# Nanobody variants against a DUF3227 domain-containing protein

The target is a DUF3227 domain-containing protein from an unclassified Candidatus Bathyarchaeota archaeon, and the sequence used may be just one domain of it. The binding site combines a helical surface, where hydrophobic and acidic side chains lie together, with a neighbouring loop.

Target sequence: MSEKQTNQKKKLGDASLNEAKKKFNELLVESILEGLDFGEVVLRFLELKSQVKRDSIAEKPELFVEKLEDLLGVWMADIFEERILRILCGKLGIEYSVIDALTFSNAVKKSLKEYLKTCQNGT

Starting nanobody (VHH): QLQLVESGGGLVQAGGSMRLSCAASRNIADQRAGWHRQAPGKQRELVAKIRSFVKDQADSVKGRFTISRDNTKNTVYLQMNSLKVEDTAVYYCAAFDYETLSLYWGQGTQVTVSS

A model of the two together, with the target as the first chain:
Amino acid sequence: MSEKQTNQKKKLGDASLNEAKKKFNELLVESILEGLDFGEVVLRFLELKSQVKRDSIAEKPELFVEKLEDLLGVWMADIFEERILRILCGKLGIEYSVIDALTFSNAVKKSLKEYLKTCQNGT
Amino acid sequence: QLQLVESGGGLVQAGGSMRLSCAASRNIADQRAGWHRQAPGKQRELVAKIRSFVKDQADSVKGRFTISRDNTKNTVYLQMNSLKVEDTAVYYCAAFDYETLSLYWGQGTQVTVSS
């Protein structure tokens, strides 16, 4: 195996992880759009007026929560956060009970870990 | 209609502890509850919130305050440890009913932390 093949194998492993993280973020964005009333409008507003980037919400879930709370208030944001997580669990095929005791940010992080495990195990 | 009654406030020395209680007039096990506070000349701010067993707290009280509830007593608690003079405020219990989108408040209880 040449150095080129070793580097290609290493880069392909990193690319698979990045693709899995990208797919997870897409599922999270879908869950946000389905869980929020006027979800596309809300996400567009957060992108334009806040530092929330649609393609990396899963990397900074705390920022998404902060800006959603700024827009909607703590209590309404909390309702939508639970709704989003329930939809996300449905898309991931995990039971909501796996994350139901966690804050939104920690629930997203745990859901990502669970998702990556299924990608490695081929399930 | 949901009614909330706070108790447990009073005067306490800095470094001390205090527990606030919020008795609900009906079962609120499936609702969001929380504590807010308002210091003189400040806006009311969230201190801690709970839904089911998910707990969260403001950064200014993190590690010092703990929200909990006892569903058999329809009561929500705020345990406040390592109290500081800047924790002096009126503390309000809140509960949110998602079916009616109604936020219910108690009358508030004064907490005064002396140096």
């Amino acid at each position: 195996m040449s150095e080129k093949q070793t580097n290609q194998k290493k880069k392909l492993g990193d690319a698979s992880l990045n693709e899995a993280k990208k797919k997870f973020n897409e599922l999270l964005v879908e869950s946000i759009l389905e869980g929020l009333d006027f979800g596309e409008v809300v996400l567009r507003f957060l992108e334009l007026k806040s530092q929330v980037k649609r393609d990396s919400i899963a990397e900074k879930p705390e920022l998404f929560v902060e800006k959603l709370e700024d827009l909607l208030g703590v209590w309404m944001a909390d309702i939508f956060e639970e709704r989003i997580l329930r939809i996300l669990c449905g898309k991931l095929g995990i039971e909501y009970s796996v994350i139901d005791a966690l804050t939104f940010s920690n629930a997203v992080k745990k859901s990502l870990k669970e998702y990556l495990k299924t990608c490695q195990n081929g399930t | 209609q949901l009614q909330l009654v706070e108790s447990g406030g009073g005067l306490v020395q800095a470094g001390g502890s205090m527990r606030l209680s919020c008795a609900a007039s009906r079962n609120i096990a499936d609702q969001r509850a929380g504590w807010h506070r308002q210091a003189p000349g400040k806006q009311r701010e969230l201190v801690a919130k709970i839904r089911s067993f998910v707990k969260d707290q403001a950064d200014s009280v993190k590690g010092r305050f703990t929200i909990s509830r006892d569903n058999t007593k329809n009561t929500v608690y705020l345990q406040m440890n390592s109290l500081k003079v800047e924790d002096t405020a009126v503390y309000y219990c809140a509960a949110f009913d998602y079916e009616t989108l109604s936020l219910y408040w108690g009358q508030g209880t004064q907490v005064t932390v002396s140096s």

All structures and effects on binding described here are computed predictions, not measurements. Residues are numbered sequentially along each chain, not by an antibody scheme.

In the starting complex, target Trp75 is surrounded by binder Arg32, His36, Lys49, Phe96 and Leu103. Binder Arg32, Lys49 and Arg51 form salt bridges with target Asp78, while binder Val54 and Asp56 rest against the target loop. Each step makes one or two replacements in the current lead, the best design up to that point, and is compared with it.

## CDR1 and CDR2 at the acidic residues

Phe53Arg, in CDR2, is predicted to give tighter binding than the starting design. The phenylalanine only grazes target Ala101, whereas arginine packs against it and forms a salt bridge with target Asp100. A long, positively charged side chain appears to suit this acidic edge of the loop, and the variant becomes the current lead.

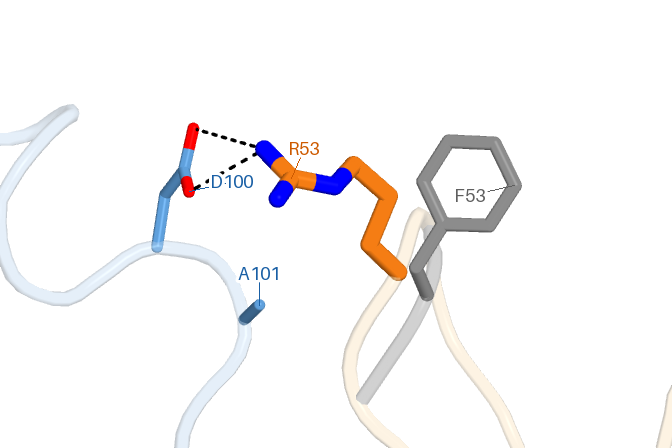
Phe53Arg beside target Asp100 and Ala101, with the old side chain in gray, the new one in orange and target residues in blue. These views use one predicted model apiece and draw its polar contacts as dashes; the text follows the consensus of the predictions, so the two can differ.

The variant with Arg32His in CDR1 and Lys49His in CDR2 loses much of its predicted affinity. Both original residues lie against target Trp75 and pair with Asp78, and binder Arg32 also reaches target Ile79 and Glu82. The variant cannot be placed reliably on the target. Histidine, shorter and mostly uncharged, probably cannot sustain the salt bridges, although the two effects cannot be separated.

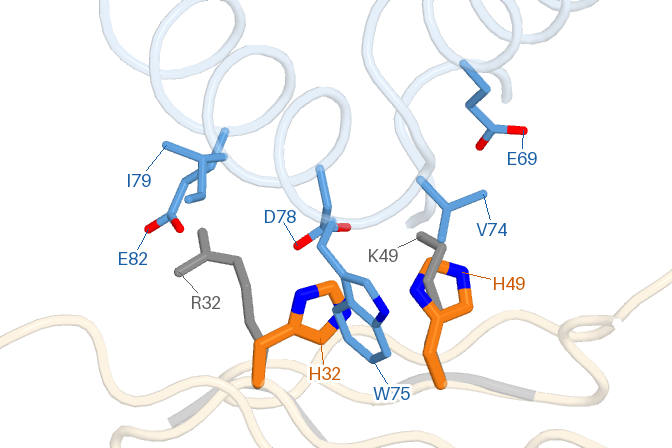
Arg32His and Lys49His, laid onto the earlier design's pose, with target Glu69, Val74, Trp75, Asp78, Ile79 and Glu82.

Incorporating Arg51Lys in CDR2 is expected to reduce affinity sharply. Arginine bridges both target Asp78 and Glu82, but lysine pairs only with Glu82, and binder Lys49 and Phe96 lose their packing against target Trp75. Since the charge is unchanged, the reach and forked shape of arginine seem to matter.

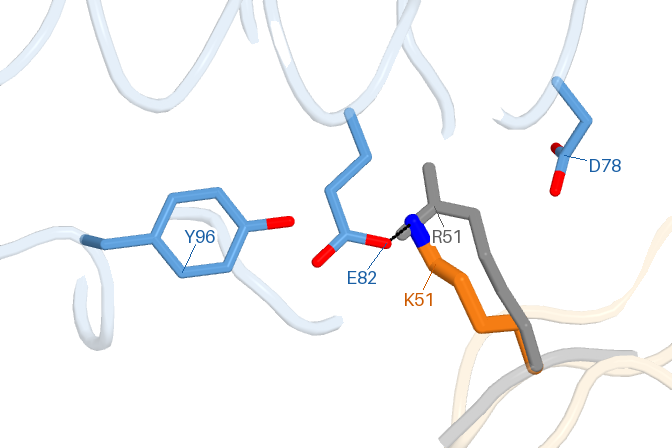
Arg51Lys with target Asp78, Glu82 and Tyr96.

Should Gln31Leu be adopted in CDR1, the target is predicted to be held about equally tightly. Neither residue makes a steady contact with the target. A hydrogen bond appears between binder Tyr98 and target Arg83 without evident benefit, and the replacement is not kept.

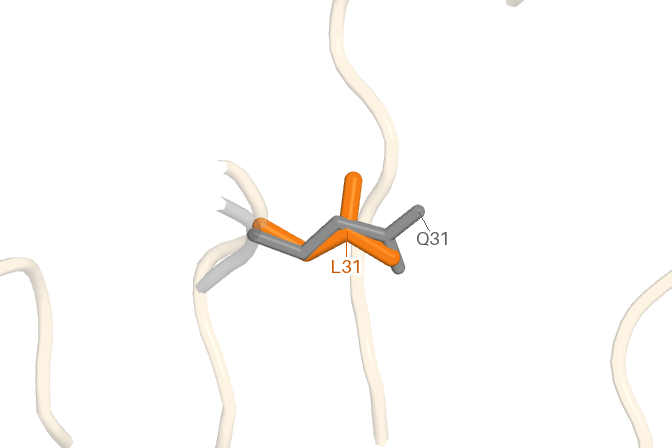
Gln31Leu, with no target residue close enough to be drawn.

## The hydrophobic patch around target Trp75 and Ile79

The Leu103Val variant, modelled in complex with the target, is seemingly no different as a binder. Both side chains at this CDR3 position pack against target Trp75, so the smaller hydrophobic residue appears sufficient. The current lead retains leucine.

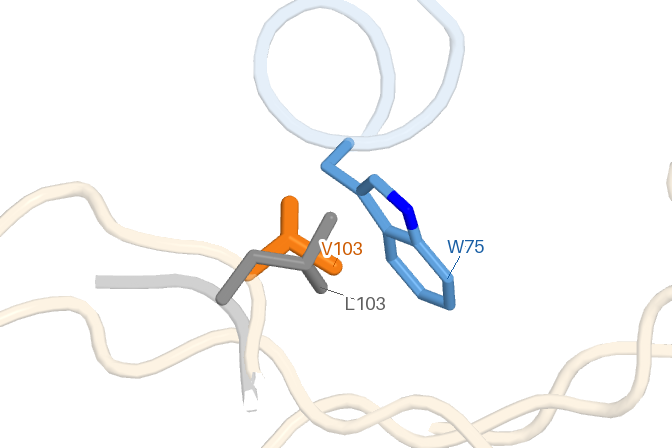
Leu103Val beside target Trp75.

All told, the Phe96Thr variant is predicted to bind the target more weakly. In CDR3, the phenylalanine ring spans target Trp75, Met76 and Ile79, while threonine reaches only Trp75. Binder Ala94 gains a contact with that tryptophan, but this apparently does not make up for the lost hydrophobic coverage.

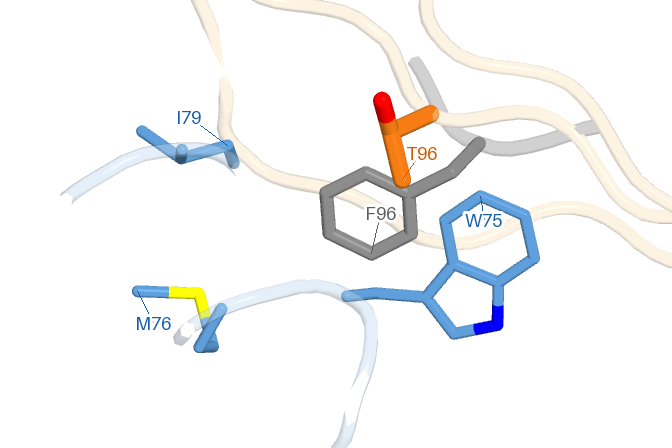
Phe96Thr with target Trp75, Met76 and Ile79.

Gly34Thr in CDR1, together with Tyr98Phe in CDR3, is predicted to bind far more loosely than the current lead. Beforehand, the glycine just brushes target Trp75 and the tyrosine rests on target Ile79; afterwards, no dependable binding arrangement emerges. Threonine may crowd the tryptophan, but the loss of the tyrosine hydroxyl cannot be excluded as a cause.

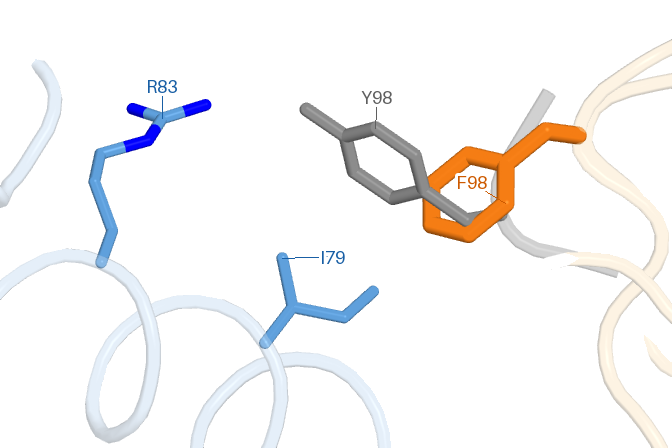
Tyr98Phe with target Ile79 and Arg83.

## CDR2 at the target loop

The variant carrying Arg53Gly and Val54Leu loses predicted affinity. Glycine gives up the salt bridge to target Asp100 and only skims the loop. Leucine keeps valine's contacts with target Leu102 and Thr103 but not with Ala101, and binder Asp56 comes away from target Thr103. Either replacement could contribute to the decline.

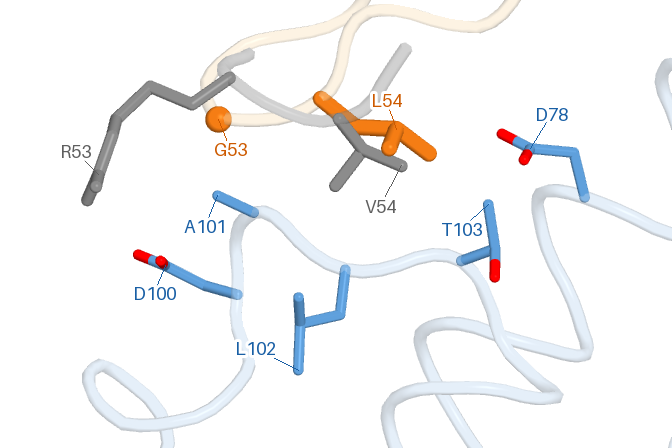
Arg53Gly and Val54Leu with target Asp78, Asp100, Ala101, Leu102 and Thr103.

Incorporating Val54Gly is expected to reduce affinity greatly. Valine packs against target Ala101, Leu102 and Thr103, whereas glycine retains only a marginal contact with Ala101. Binder Arg51 also gains a hydrogen bond to the backbone of target Leu102 and loses its salt bridge to target Glu82. The valine may therefore both fill space against the loop and help keep the nearby arginine in position.

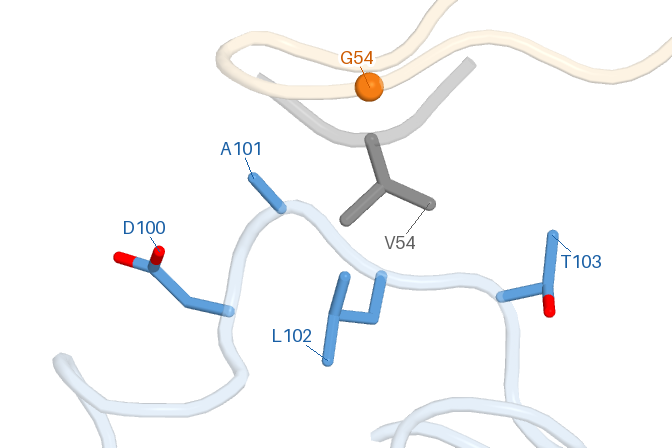
Val54Gly with target Asp100, Ala101, Leu102 and Thr103.

## CDR3 beside target Ile79

With Tyr98Ala and Ser102Thr adopted together, the target is predicted to be held more tightly. Alanine still packs against target Ile79, suggesting that this contact needs no aromatic ring. Binder position 102 has no steady contact as either serine or threonine. The contacts do not explain the gain, and neither replacement can take sole credit. Both are carried into the current lead.

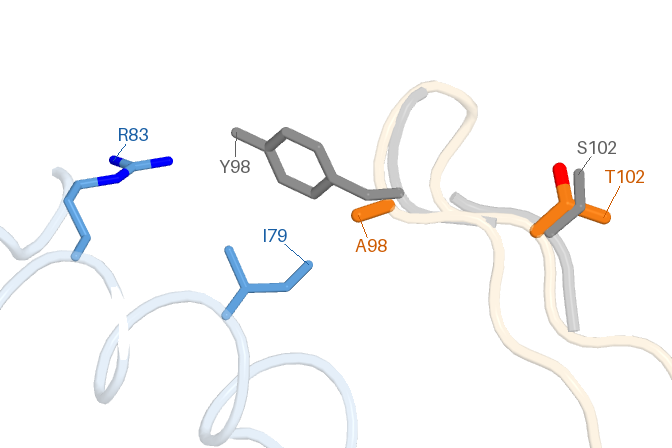
Tyr98Ala and Ser102Thr with target Ile79 and Arg83.

## CDR2 between the helix and the loop

Modelled with the target, the Val54Ser variant is seemingly a weaker binder. Serine exchanges valine's packing on target Ala101, Leu102 and Thr103 for a hydrogen bond to the Leu102 backbone. That polar contact appears to be an incomplete substitute for a hydrophobic fit.

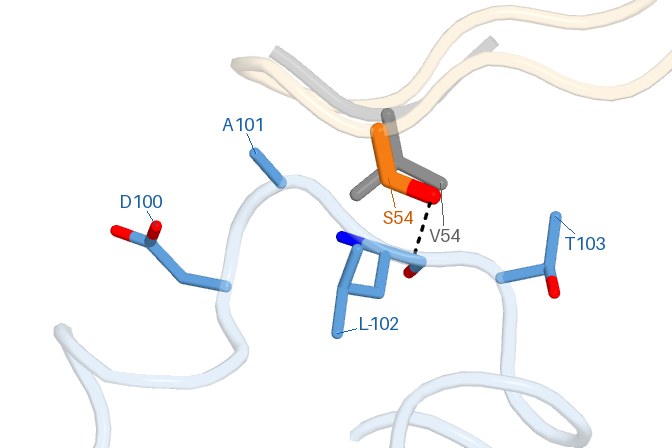
Val54Ser with target Asp100, Ala101, Leu102 and Thr103.

Overall, the Arg51Asn variant is computed to bind the target more weakly. Asparagine still engages target Asp78 and Glu82, but through hydrogen bonds in place of salt bridges. The penalty is smaller than that of lysine in an earlier lead, which hints that engaging both acids counts for more than charge alone.

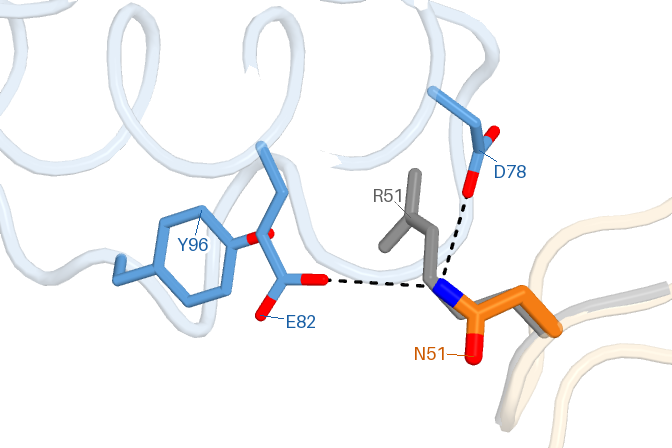
Arg51Asn with target Asp78, Glu82 and Tyr96.

Val54Gly, now made in the binder carrying Ala98 and Thr102, is predicted to bind far more loosely than the current lead. Valine's packing on the loop disappears, leaving no steady contact at this position. Binder Arg51 again trades its salt bridge with target Glu82 for a hydrogen bond to the target Leu102 backbone, supporting a link between the two binder positions.

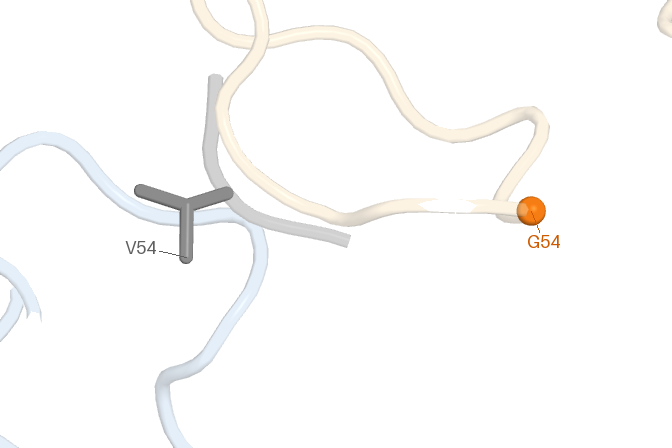
Val54Gly, with the old binder laid onto the new pose and no target residue near enough to be drawn.

The Ser52Gly variant gains predicted affinity. Neither residue at this CDR2 position contacts the target steadily, and binder Val54 even loses its contact with target Thr103, so the contacts do not account for the result. Glycine might let the backbone between binder Arg51 and Arg53 settle with less strain. The replacement joins the current lead.

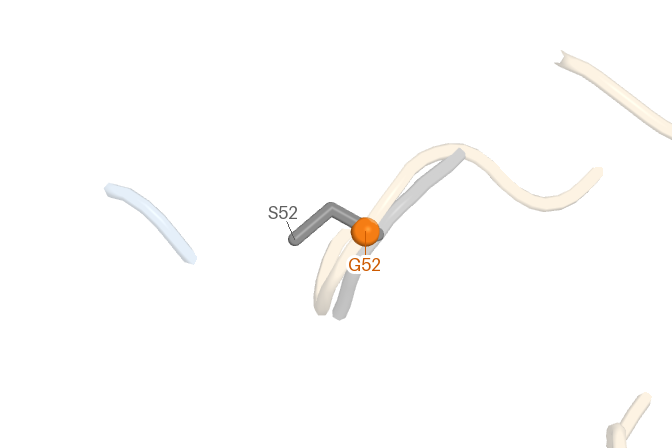
Ser52Gly, with no target residue close enough to be drawn.

## The CDRs across the whole site

Incorporating Arg53Pro and Phe96Lys is expected to reduce affinity severely. In the current lead, the arginine pairs with target Asp100 and touches Ala101, while the phenylalanine covers target Trp75 and Ile79. The variant yields no trustworthy complex. Proline removes a charge and constrains the backbone, and lysine brings a charge to a hydrophobic patch, so either could be responsible.

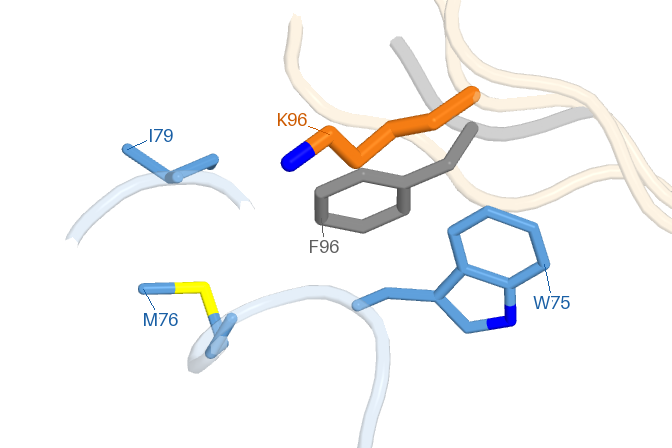
Phe96Lys, laid onto the earlier design's pose, with target Trp75, Met76 and Ile79.

Should Arg32Pro and Arg53Leu be adopted, the target is predicted to be held much more weakly. Proline still packs against target Trp75 and Ile79, and leucine against target Asp100 and Ala101, but the salt bridges from these positions to Asp78, Glu82 and Asp100 are gone. Elsewhere, binder Arg51 gains a hydrogen bond to the target Asp78 backbone, and binder Val54 and Ala94 gain contacts with target Thr103 and Trp75, respectively. These additions apparently cannot replace the charge pairing, and proline may also distort CDR1.

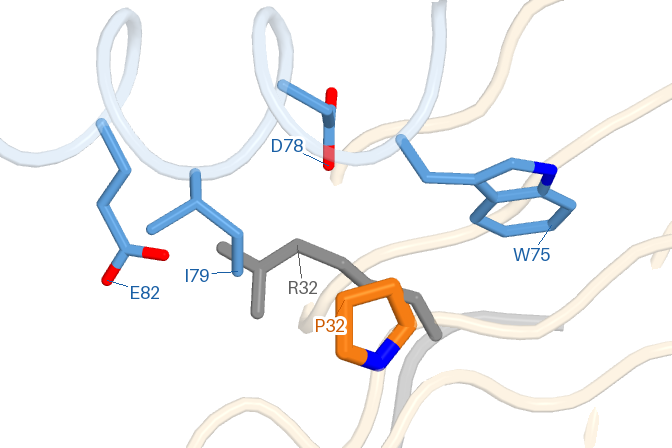
Arg32Pro with target Trp75, Asp78, Ile79 and Glu82.

The Gly34Leu variant, as modelled, is seemingly a far weaker binder. Glycine sits just at the edge of contact with target Trp75, and with leucine the binder has no reliable placement. A side chain here probably takes up room that the tryptophan needs, which also fits the earlier variant containing Gly34Thr.

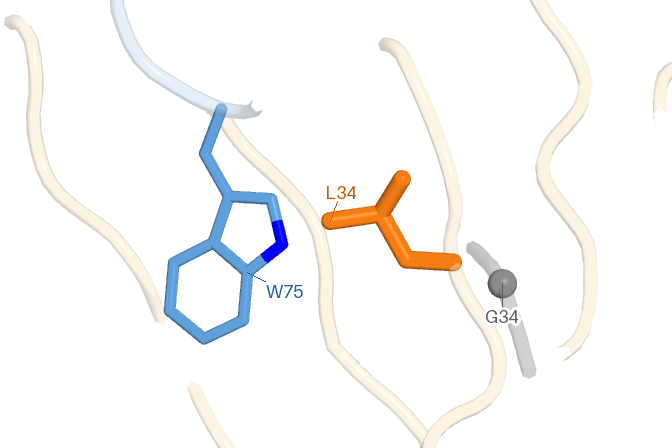
Gly34Leu beside target Trp75.

Taken together, Arg51His and Val54Ser are predicted to weaken binding. Histidine makes only glancing contact with target Asp78 and Glu82, where arginine forms salt bridges. Serine skims the target loop, where valine packs against Ala101 and Leu102. Both losses agree with earlier steps at these positions, although their shares here are unknown. New contacts from binder Arg53 to target Asp100 and from binder Phe96 to target Met76 do not offset them.

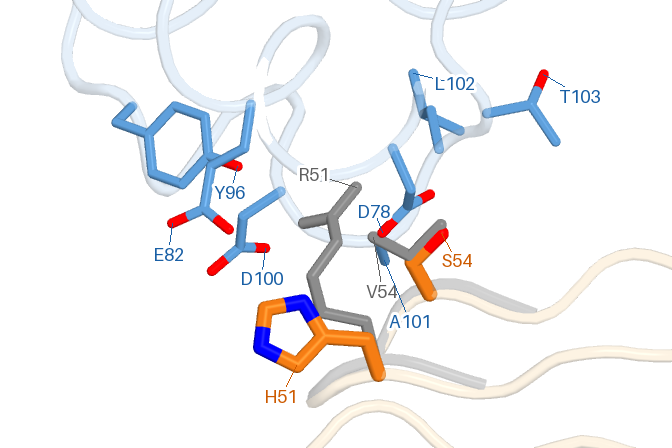
Arg51His and Val54Ser with target Asp78, Glu82, Tyr96 and Asp100 to Thr103.

Gln31Leu, made in this later background, is about indistinguishable from the current lead in predicted binding. Again neither glutamine nor leucine holds a steady contact with the target, which probably explains the tolerance. Glutamine is retained.

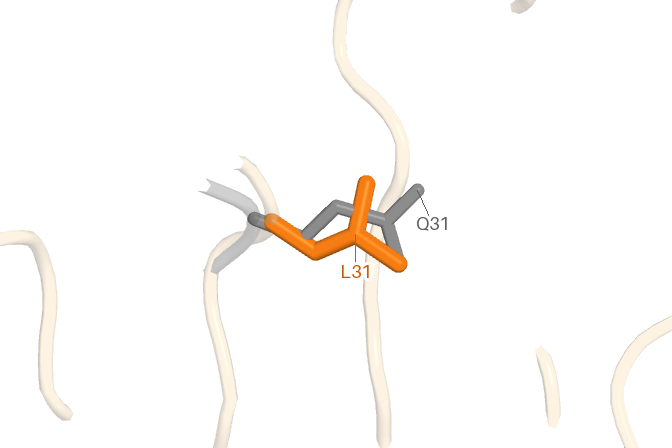
Gln31Leu, with no target residue near enough to be shown.

## The complete interface

The best design overall carries Ser52Gly, Phe53Arg, Tyr98Ala and Ser102Thr. It ranks far above the starting design in predicted binding, and its interface is modelled with confidence.

Final nanobody: QLQLVESGGGLVQAGGSMRLSCAASRNIADQRAGWHRQAPGKQRELVAKIRGRVKDQADSVKGRFTISRDNTKNTVYLQMNSLKVEDTAVYYCAAFDAETLTLYWGQGTQVTVSS

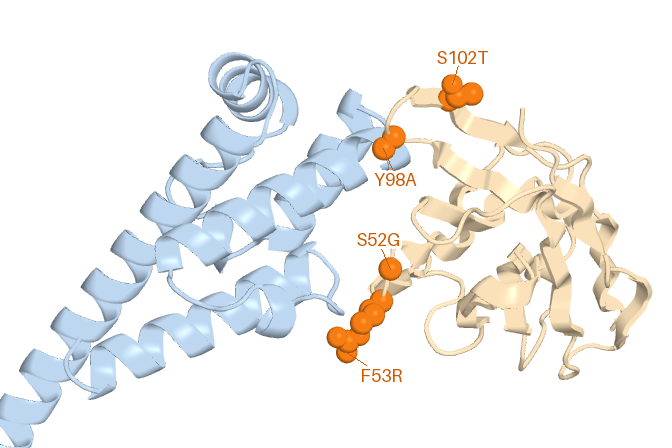
The whole final complex, with the target in pale blue, the binder in pale orange and the side chains that differ from the start as orange spheres.

The predictions favour a binder that meets the target's acids with long, positively charged side chains. Binder Arg32 and Arg51 each pair with target Asp78 and Glu82, binder Lys49 adds a bridge to Asp78, and binder Arg53 reaches target Asp100. Around target Trp75 and Ile79, they favour a large hydrophobic residue such as phenylalanine at binder position 96, leucine or valine at 103, and glycine at 34, apparently to leave room. Binder His36, Leu46 and Leu101 complete this patch against target Trp75, Val74 and Met76, respectively, though none is varied here.

At the target loop, valine is the best residue tried at binder position 54, and glycine is preferred to serine at 52. In CDR3, alanine at 98 is favoured in combination with threonine at 102. The predictions argue against adding bulk at binder position 34, placing glycine or serine at 54, making 96 small and polar or charged, and giving up the salt-bridging arginines, even for lysine at 51.